Scientist: How does a nanobody grip a mostly helical surface where charged lysines sit among aromatic rings? Burying the rings is attractive, but taking water away from a charge is costly. Our target is a DUF6974 domain-containing protein from Pseudomonadota.

The target sequence is: MSDIFTSVVLVTFPSEVQYDNWLTKFKTFYNKKAIEFLSENGQISQRASRVWGDDVIRITIIWTYRDYDAYERCQKFHSQWGKVGGKYIAKASGYRGYEVWSDLDVISQG

The starting nanobody is: EVQLVESGGGLVQAGGSLRLSCVASGITLGNGPLAWYRQPPGNERDWVATIDPDDTYYADSVKGRFTVSRDNAKNTLYLQMNSLEPEDTATYYCWDNSNVIWGQGTLVTVSS

A model of the two together, with the target as the first chain:
């Protein structure tokens, strides 16, 4: 049983050029100061991965947060990225929920 | 002493114009996105406009009326506000994404 809150977004791009532009800006936006700020507000991790083996240009972005309140605090920051990055994408689909199991639960059993 | 200081707020009649300035001191404005936000009385801080090296972006409620710009030589971010409406009444804050820092705010009051 966990308060950990997870957000997963799939982002689809119309071209490699738009994906490249988006990724360059994404890396600049999420610099060290930004990541430290997000961590102080309860973000645990943020990872983006290119989907493999598909004609469609797509990435997954996965966030984890200490709890739902941390998710809400951090959304104020992430929404700023949405204003800049949104013009490069064709589509985004989001999924969110509470963590129901983690291998860390097994490791922490004493 | 790192800070962003907004100025140019005040009382203005509906239909009027104001130009806000945000001067960075002790730091250079970042090369990433810079933004203006506003907080109406008793409400949350809402996004208004963003400028990055390539483009400008605006909330729907201000498109065509507000213009964001920057002057790197003066280390300053600007917001030109035209055709002001009472709904534009708020404290306006500047934001530097690269440096993760807010300004202290300047109050704009638009009377009917």

Colleague: All structures and outcomes here are model predictions, not experimental findings. Numbering runs sequentially along each chain, not by an antibody scheme. Each mutant is made from and compared with the baseline, the best design so far. Initially that is the starting nanobody, which has no reliable placement on the target.

Scientist: What happens with binder Val100 to Leu, in CDR3?

Colleague: It ranks lower. Leucine adds a little hydrophobic bulk, but neither version is docked with confidence, so contacts cannot explain the drop.

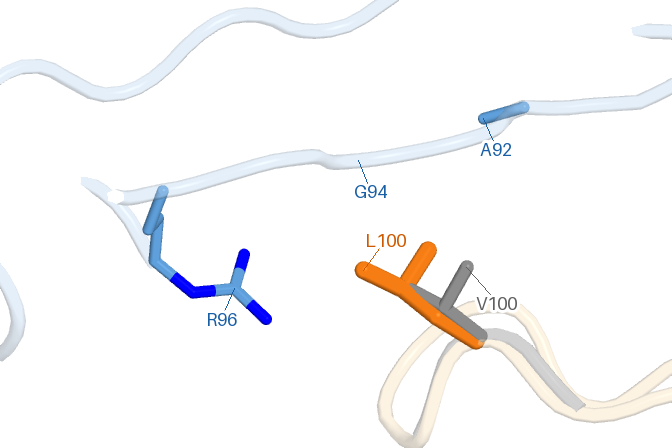
Val100 to Leu is shown near target Ala92, Gly94 and Arg96, the old binder overlaid on the new pose, with the old side chain gray, the new one orange and target residues blue. Only one of the repeated predictions is pictured each time, with dashes for its possible hydrogen bonds; the text counts only contacts that most of the models share.

Scientist: And Tyr57 to Ile in CDR2, with Asn99 to Pro in CDR3?

Colleague: The calculation disfavors the pair. One removes an aromatic ring and the other constrains the backbone, but the placement stays uncertain and neither can be singled out.

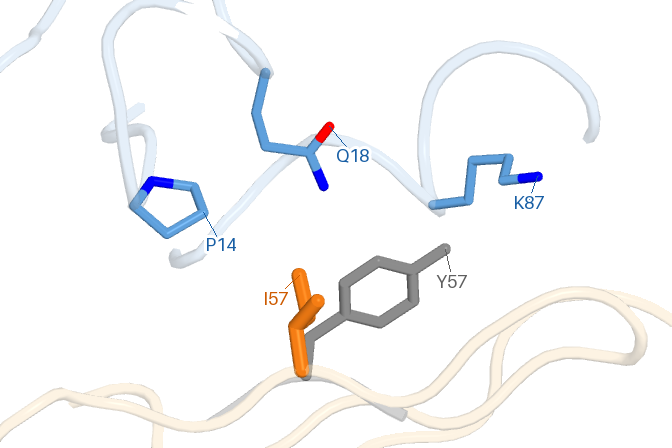
Tyr57 to Ile appears with target Pro14, Gln18 and Lys87, the old binder overlaid on the new pose.

Scientist: What about Thr50 to Asn in CDR2, plus Val100 to Thr?

Colleague: That mutant is inferior by the score. Both positions become more polar, with no dependable interface to interpret.

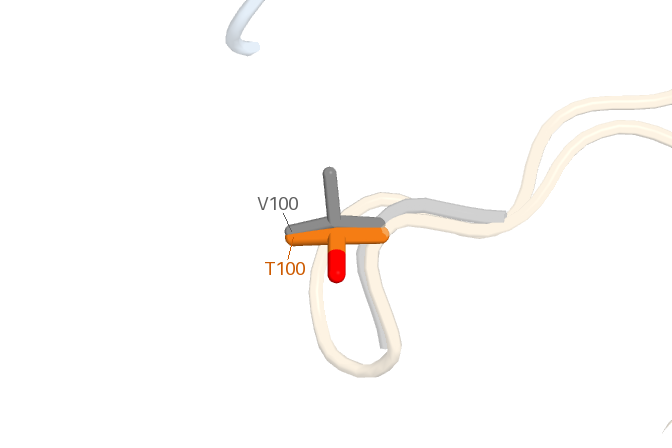
Val100 to Thr is shown with the old binder overlaid on the new pose.

Scientist: Suppose we change Asp52 to Glu, in CDR2?

Colleague: It is predicted to be harmful. The same charge reaches one carbon farther, and the binding arrangement remains unresolved.

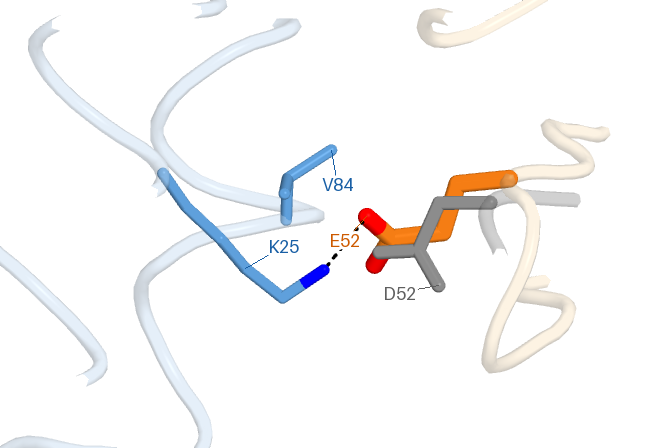
Asp52 to Glu is shown with target Lys25 and Val84.

Scientist: How does Ser98 to Asp, in CDR3, fare?

Colleague: It ranks below the baseline. Adding an acid here yields no trustworthy pose, despite the target's lysines.

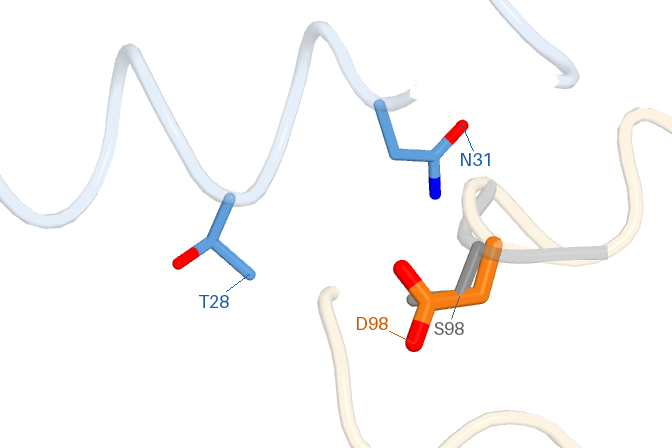
Ser98 to Asp appears with target Thr28 and Asn31.

Scientist: And next door, Asn99 to Trp?

Colleague: It is disfavored. The large ring offers more surface to bury, but the nanobody still finds no convincing position.

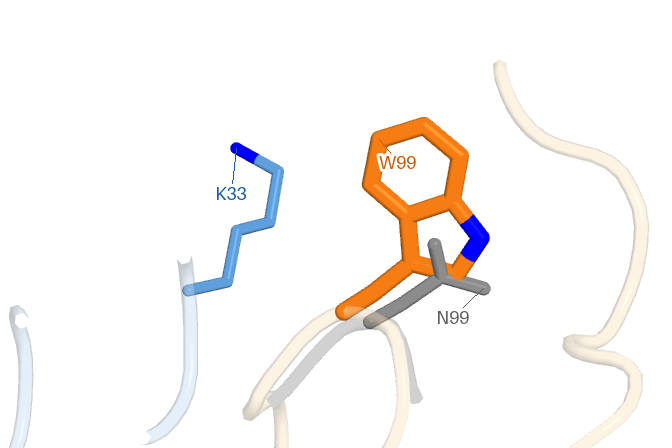
Asn99 to Trp is drawn with target Lys33.

Scientist: What does Asp54 to Thr do in CDR2?

Colleague: It ranks higher and becomes the baseline. A confident pose emerges, with binder Thr54 hydrogen bonding to target Lys25, which also forms a salt bridge with binder Asp52. The original loop has acids at 52, 54 and 55, so one inference is that threonine relieves crowded negative charge while still offering the lysine an oxygen.

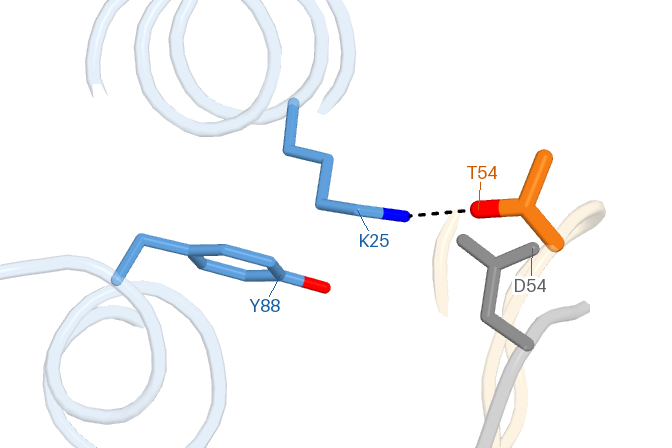
Asp54 to Thr is shown with target Lys25 and Tyr88.

Scientist: With Thr54 in place, what about Ser98 to Gln?

Colleague: It is predicted to be harmless, ranking about level, and is not kept. Either residue hydrogen bonds to target Asn31 through the backbone, which may explain the tolerance. Binder Asn97 loses its hydrogen bond to the backbone of target Phe29 without evident cost.

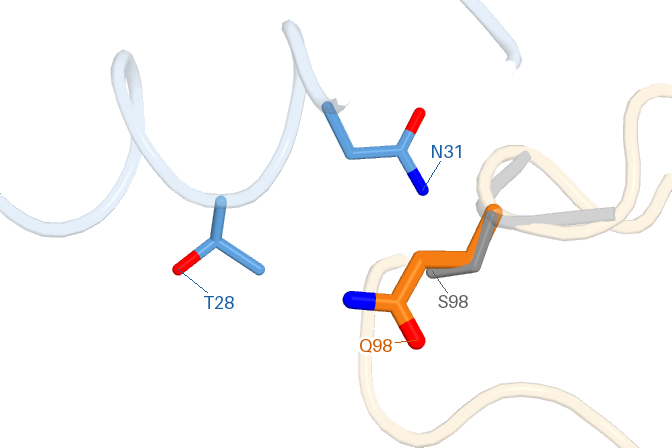
Ser98 to Gln appears with target Thr28 and Asn31.

Scientist: What of Asp52 to Arg together with Tyr57 to Val?

Colleague: This mutant ranks far lower and can no longer be placed reliably. In the baseline, binder Asp52 pairs with target Lys25, while binder Tyr57 hydrogen bonds to target Lys25 and Tyr88 and rests against Val84, Lys87 and Tyr88. Arginine plausibly repels the lysine, and valine lacks tyrosine's reach and hydroxyl, but their shares of the damage are unknown.

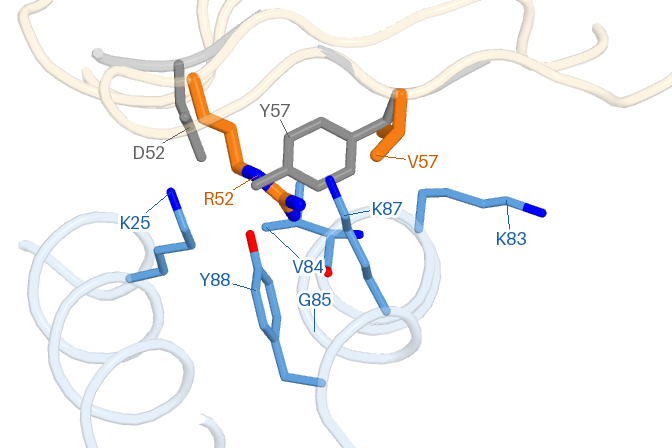
Asp52 to Arg and Tyr57 to Val are overlaid on the earlier pose, with target Lys25, Lys83, Val84, Lys87 and Tyr88.

Scientist: And Ser98 to Trp?

Colleague: It is inferior by the score. The backbone bond to target Asn31 persists and the ring meets target Thr28. Binder Asn99 also gains a hydrogen bond to target Lys33, and binder Val100 touches target Ala34. However, binder Tyr57 loses both its hydrogen bond and its packing with target Tyr88. Perhaps accommodating the ring shifts the nanobody at CDR2's expense.

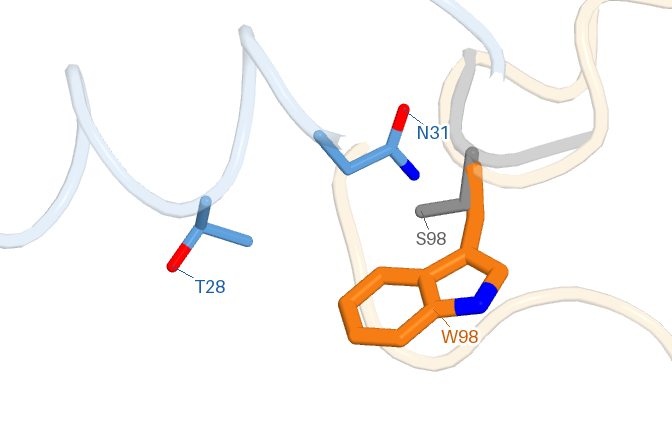
Ser98 to Trp is drawn with target Thr28 and Asn31.

Scientist: How about Pro33 to Phe in CDR1, combined with Val100 to Leu?

Colleague: The calculation strongly favors this pair, and both enter the baseline. Where proline meets only target Phe29, binder Phe33 spreads across target Lys25, Thr28, Phe29 and Val84. Binder Leu100 keeps valine's partners, target Lys33, Phe37 and Phe77. Binder Thr50 now reaches target Val84, although binder Trp95 leaves target Phe77 and binder Ser98 loses its backbone bond to target Asn31.

The ring's broader burial is a tempting explanation, since Leu100 alone ranks lower in the starting nanobody. That background differs, though, so the credit stays with the pair.

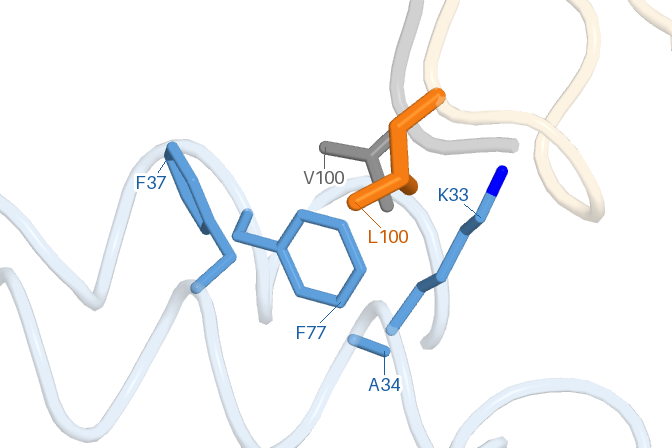
Val100 to Leu is shown with target Lys33, Ala34, Phe37 and Phe77.

Scientist: What follows from Thr50 to Ala with Asp52 to Glu?

Colleague: They are predicted to be very harmful. Alanine only grazes target Val84, where threonine fits snugly. Glutamate keeps the salt bridge to target Lys25 and lies against it, but binder Asp55 loses its salt bridge to that lysine, and binder Tyr57 trades its hydrogen bond there for packing. A new hydrogen bond from binder Trp95 to target Gln80 does not compensate. The longer acid may disturb the polar network, the smaller alanine may leave a gap, or both.

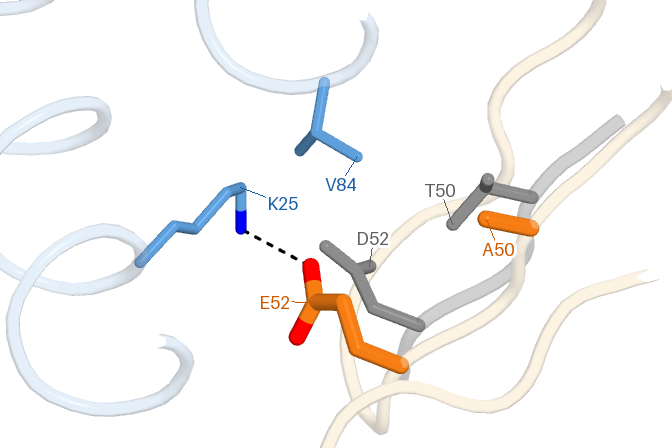
Thr50 to Ala and Asp52 to Glu appear with target Lys25 and Val84.

Scientist: And Asp55 to Gly alone, in CDR2?

Colleague: It ranks far lower. Aspartate forms salt bridges with target Lys25 and Lys87 and a hydrogen bond with target Tyr88, whereas glycine makes no lasting contact. Binder Phe33 also comes off target Lys25 and Thr28, and binder Thr50 off target Val84. Binder Glu44 and Asp46 instead pair with target Lys83, and binder Tyr37 bonds to the backbone of target Gln80. This suggests that the nanobody shifts once an anchor is gone.

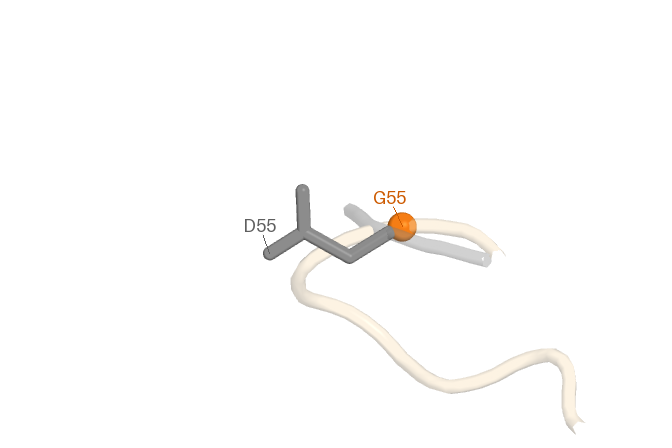
Asp55 to Gly is shown with the old binder overlaid on the new pose.

Scientist: What about Ser98 to Gly and Leu100 to Ile?

Colleague: The ranking is essentially unchanged, so the baseline stands. Binder position 98 only brushes target Asn31 and Lys33 either way. Isoleucine retains leucine's partners and adds target Ala34, while binder Trp95 regains target Phe77 and binder Asn99 hydrogen bonds to target Lys33. Extra contacts need not improve a design.

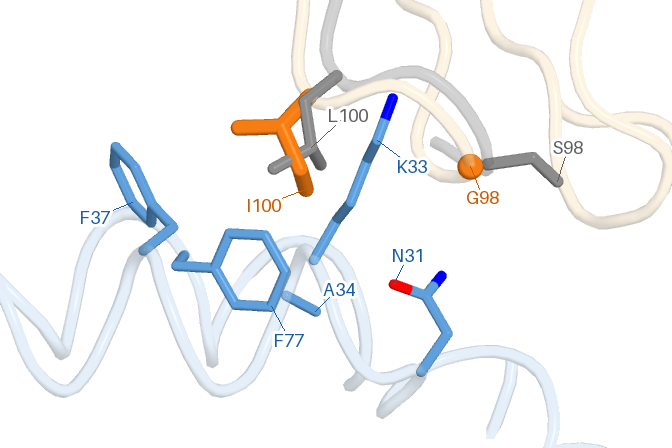
Ser98 to Gly and Leu100 to Ile appear with target Asn31, Lys33, Ala34, Phe37 and Phe77.

Scientist: How do Phe33 to Leu and Tyr57 to Arg do together?

Colleague: They are far inferior by the score, and the pose becomes uncertain. The binder gives up two rings that both touch target Val84. Leucine may cover too little surface, and arginine brings positive charge toward target Lys25 and Lys87, but the effects are not separated.

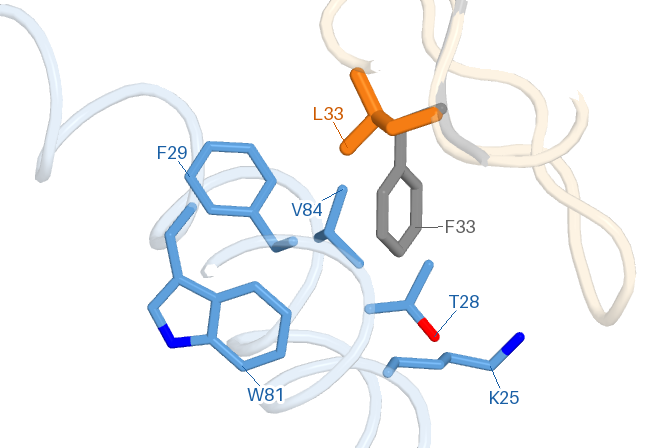
Phe33 to Leu is overlaid on the earlier pose, with target Lys25, Thr28, Phe29, Trp81 and Val84.

Scientist: And binder Leu29 to Phe in CDR1, with Trp95 to Tyr in CDR3?

Colleague: The pair is predicted to be helpful and joins the baseline. Binder position 29 has no persistent target contact before or after. Tyr95 lies against target Gln80 as tryptophan does, and adds a hydrogen bond to it. Binder Asn97 switches its hydrogen bond from the backbone of target Phe29 to Gln80, and binder Ser98 recovers its backbone bond to target Asn31. Binder Asp55 settles against target Lys87 but loses its bridge to Lys25, and binder Leu100 leaves target Lys33. Better bonding around Gln80 could explain the gain, although binder Phe29 might help indirectly by shaping its loop.

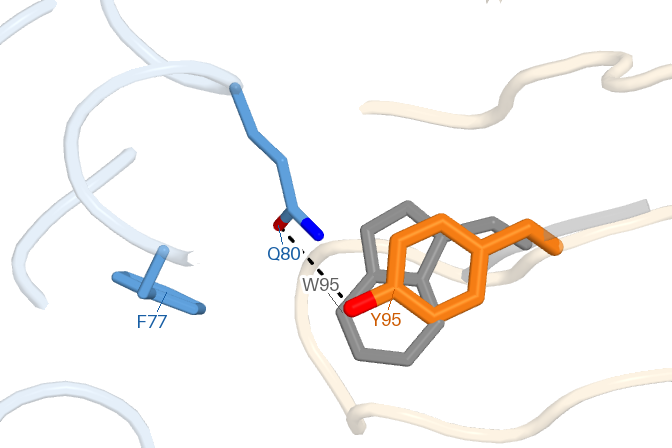
Trp95 to Tyr is drawn with target Phe77 and Gln80.

Scientist: What does Tyr57 to Val do by itself?

Colleague: It is disfavored by the calculation. Valine merely skims target Lys83, Val84 and Lys87, and the hydrogen bonds to target Lys25 and Tyr88 vanish. Target Lys87 also loses packing with binder Asp55 and a backbone bond with binder Thr56. Binder Asp55 and Leu100 regain target Lys25 and Lys33, respectively, but that apparently cannot replace the ring and its hydroxyl.

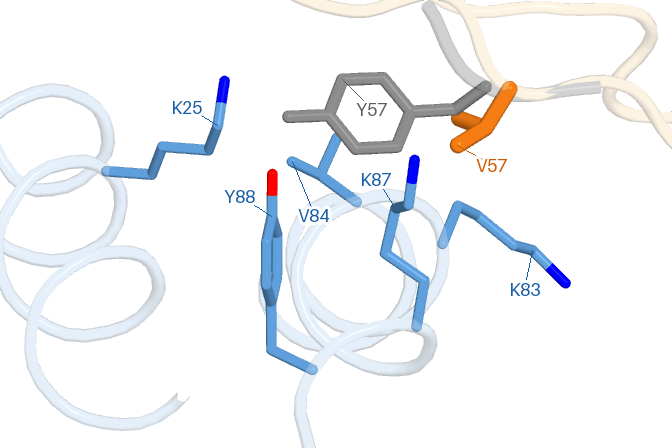
Tyr57 to Val appears with target Lys25, Lys83, Val84, Lys87 and Tyr88.

Scientist: Which design is best overall?

Colleague: The one carrying Leu29 to Phe, Pro33 to Phe, Asp54 to Thr, Trp95 to Tyr and Val100 to Leu. It ranks far above the start, with a confident predicted interface.

Its sequence is: EVQLVESGGGLVQAGGSLRLSCVASGITFGNGFLAWYRQPPGNERDWVATIDPTDTYYADSVKGRFTVSRDNAKNTLYLQMNSLEPEDTATYYCYDNSNLIWGQGTLVTVSS

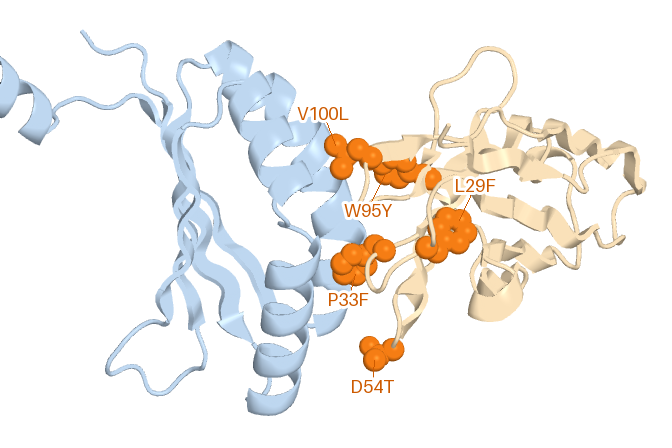
The whole final complex shows the target in pale blue and the binder in pale orange, with side chains that differ from the start as orange spheres.

Scientist: So what does this target want from a binder?

Colleague: The predictions favor a CDR2 that offers well-placed oxygens to target Lys25, Lys87 and Tyr88: aspartates at binder 52 and 55, neutral threonine at 54, and tyrosine at 57 for both packing and hydrogen bonds.

They also favor hydrophobic cover, with binder Phe33 over target Phe29 and Val84, and leucine or isoleucine at binder 100 against target Phe37 and Phe77. Binder Thr50 and framework Trp47 rest on target Val84 and Lys83, respectively, while binder Tyr95 and Asn97 hydrogen bond to target Gln80. The preferences at 33, 50, 95 and 100 come from paired substitutions, so they are less certain.

The predictions argue against an acid at binder 54, tryptophan at 98, and trimming Asp55 or Tyr57. More tentatively, they discourage lengthening Asp52 or putting arginine beside the target's lysines.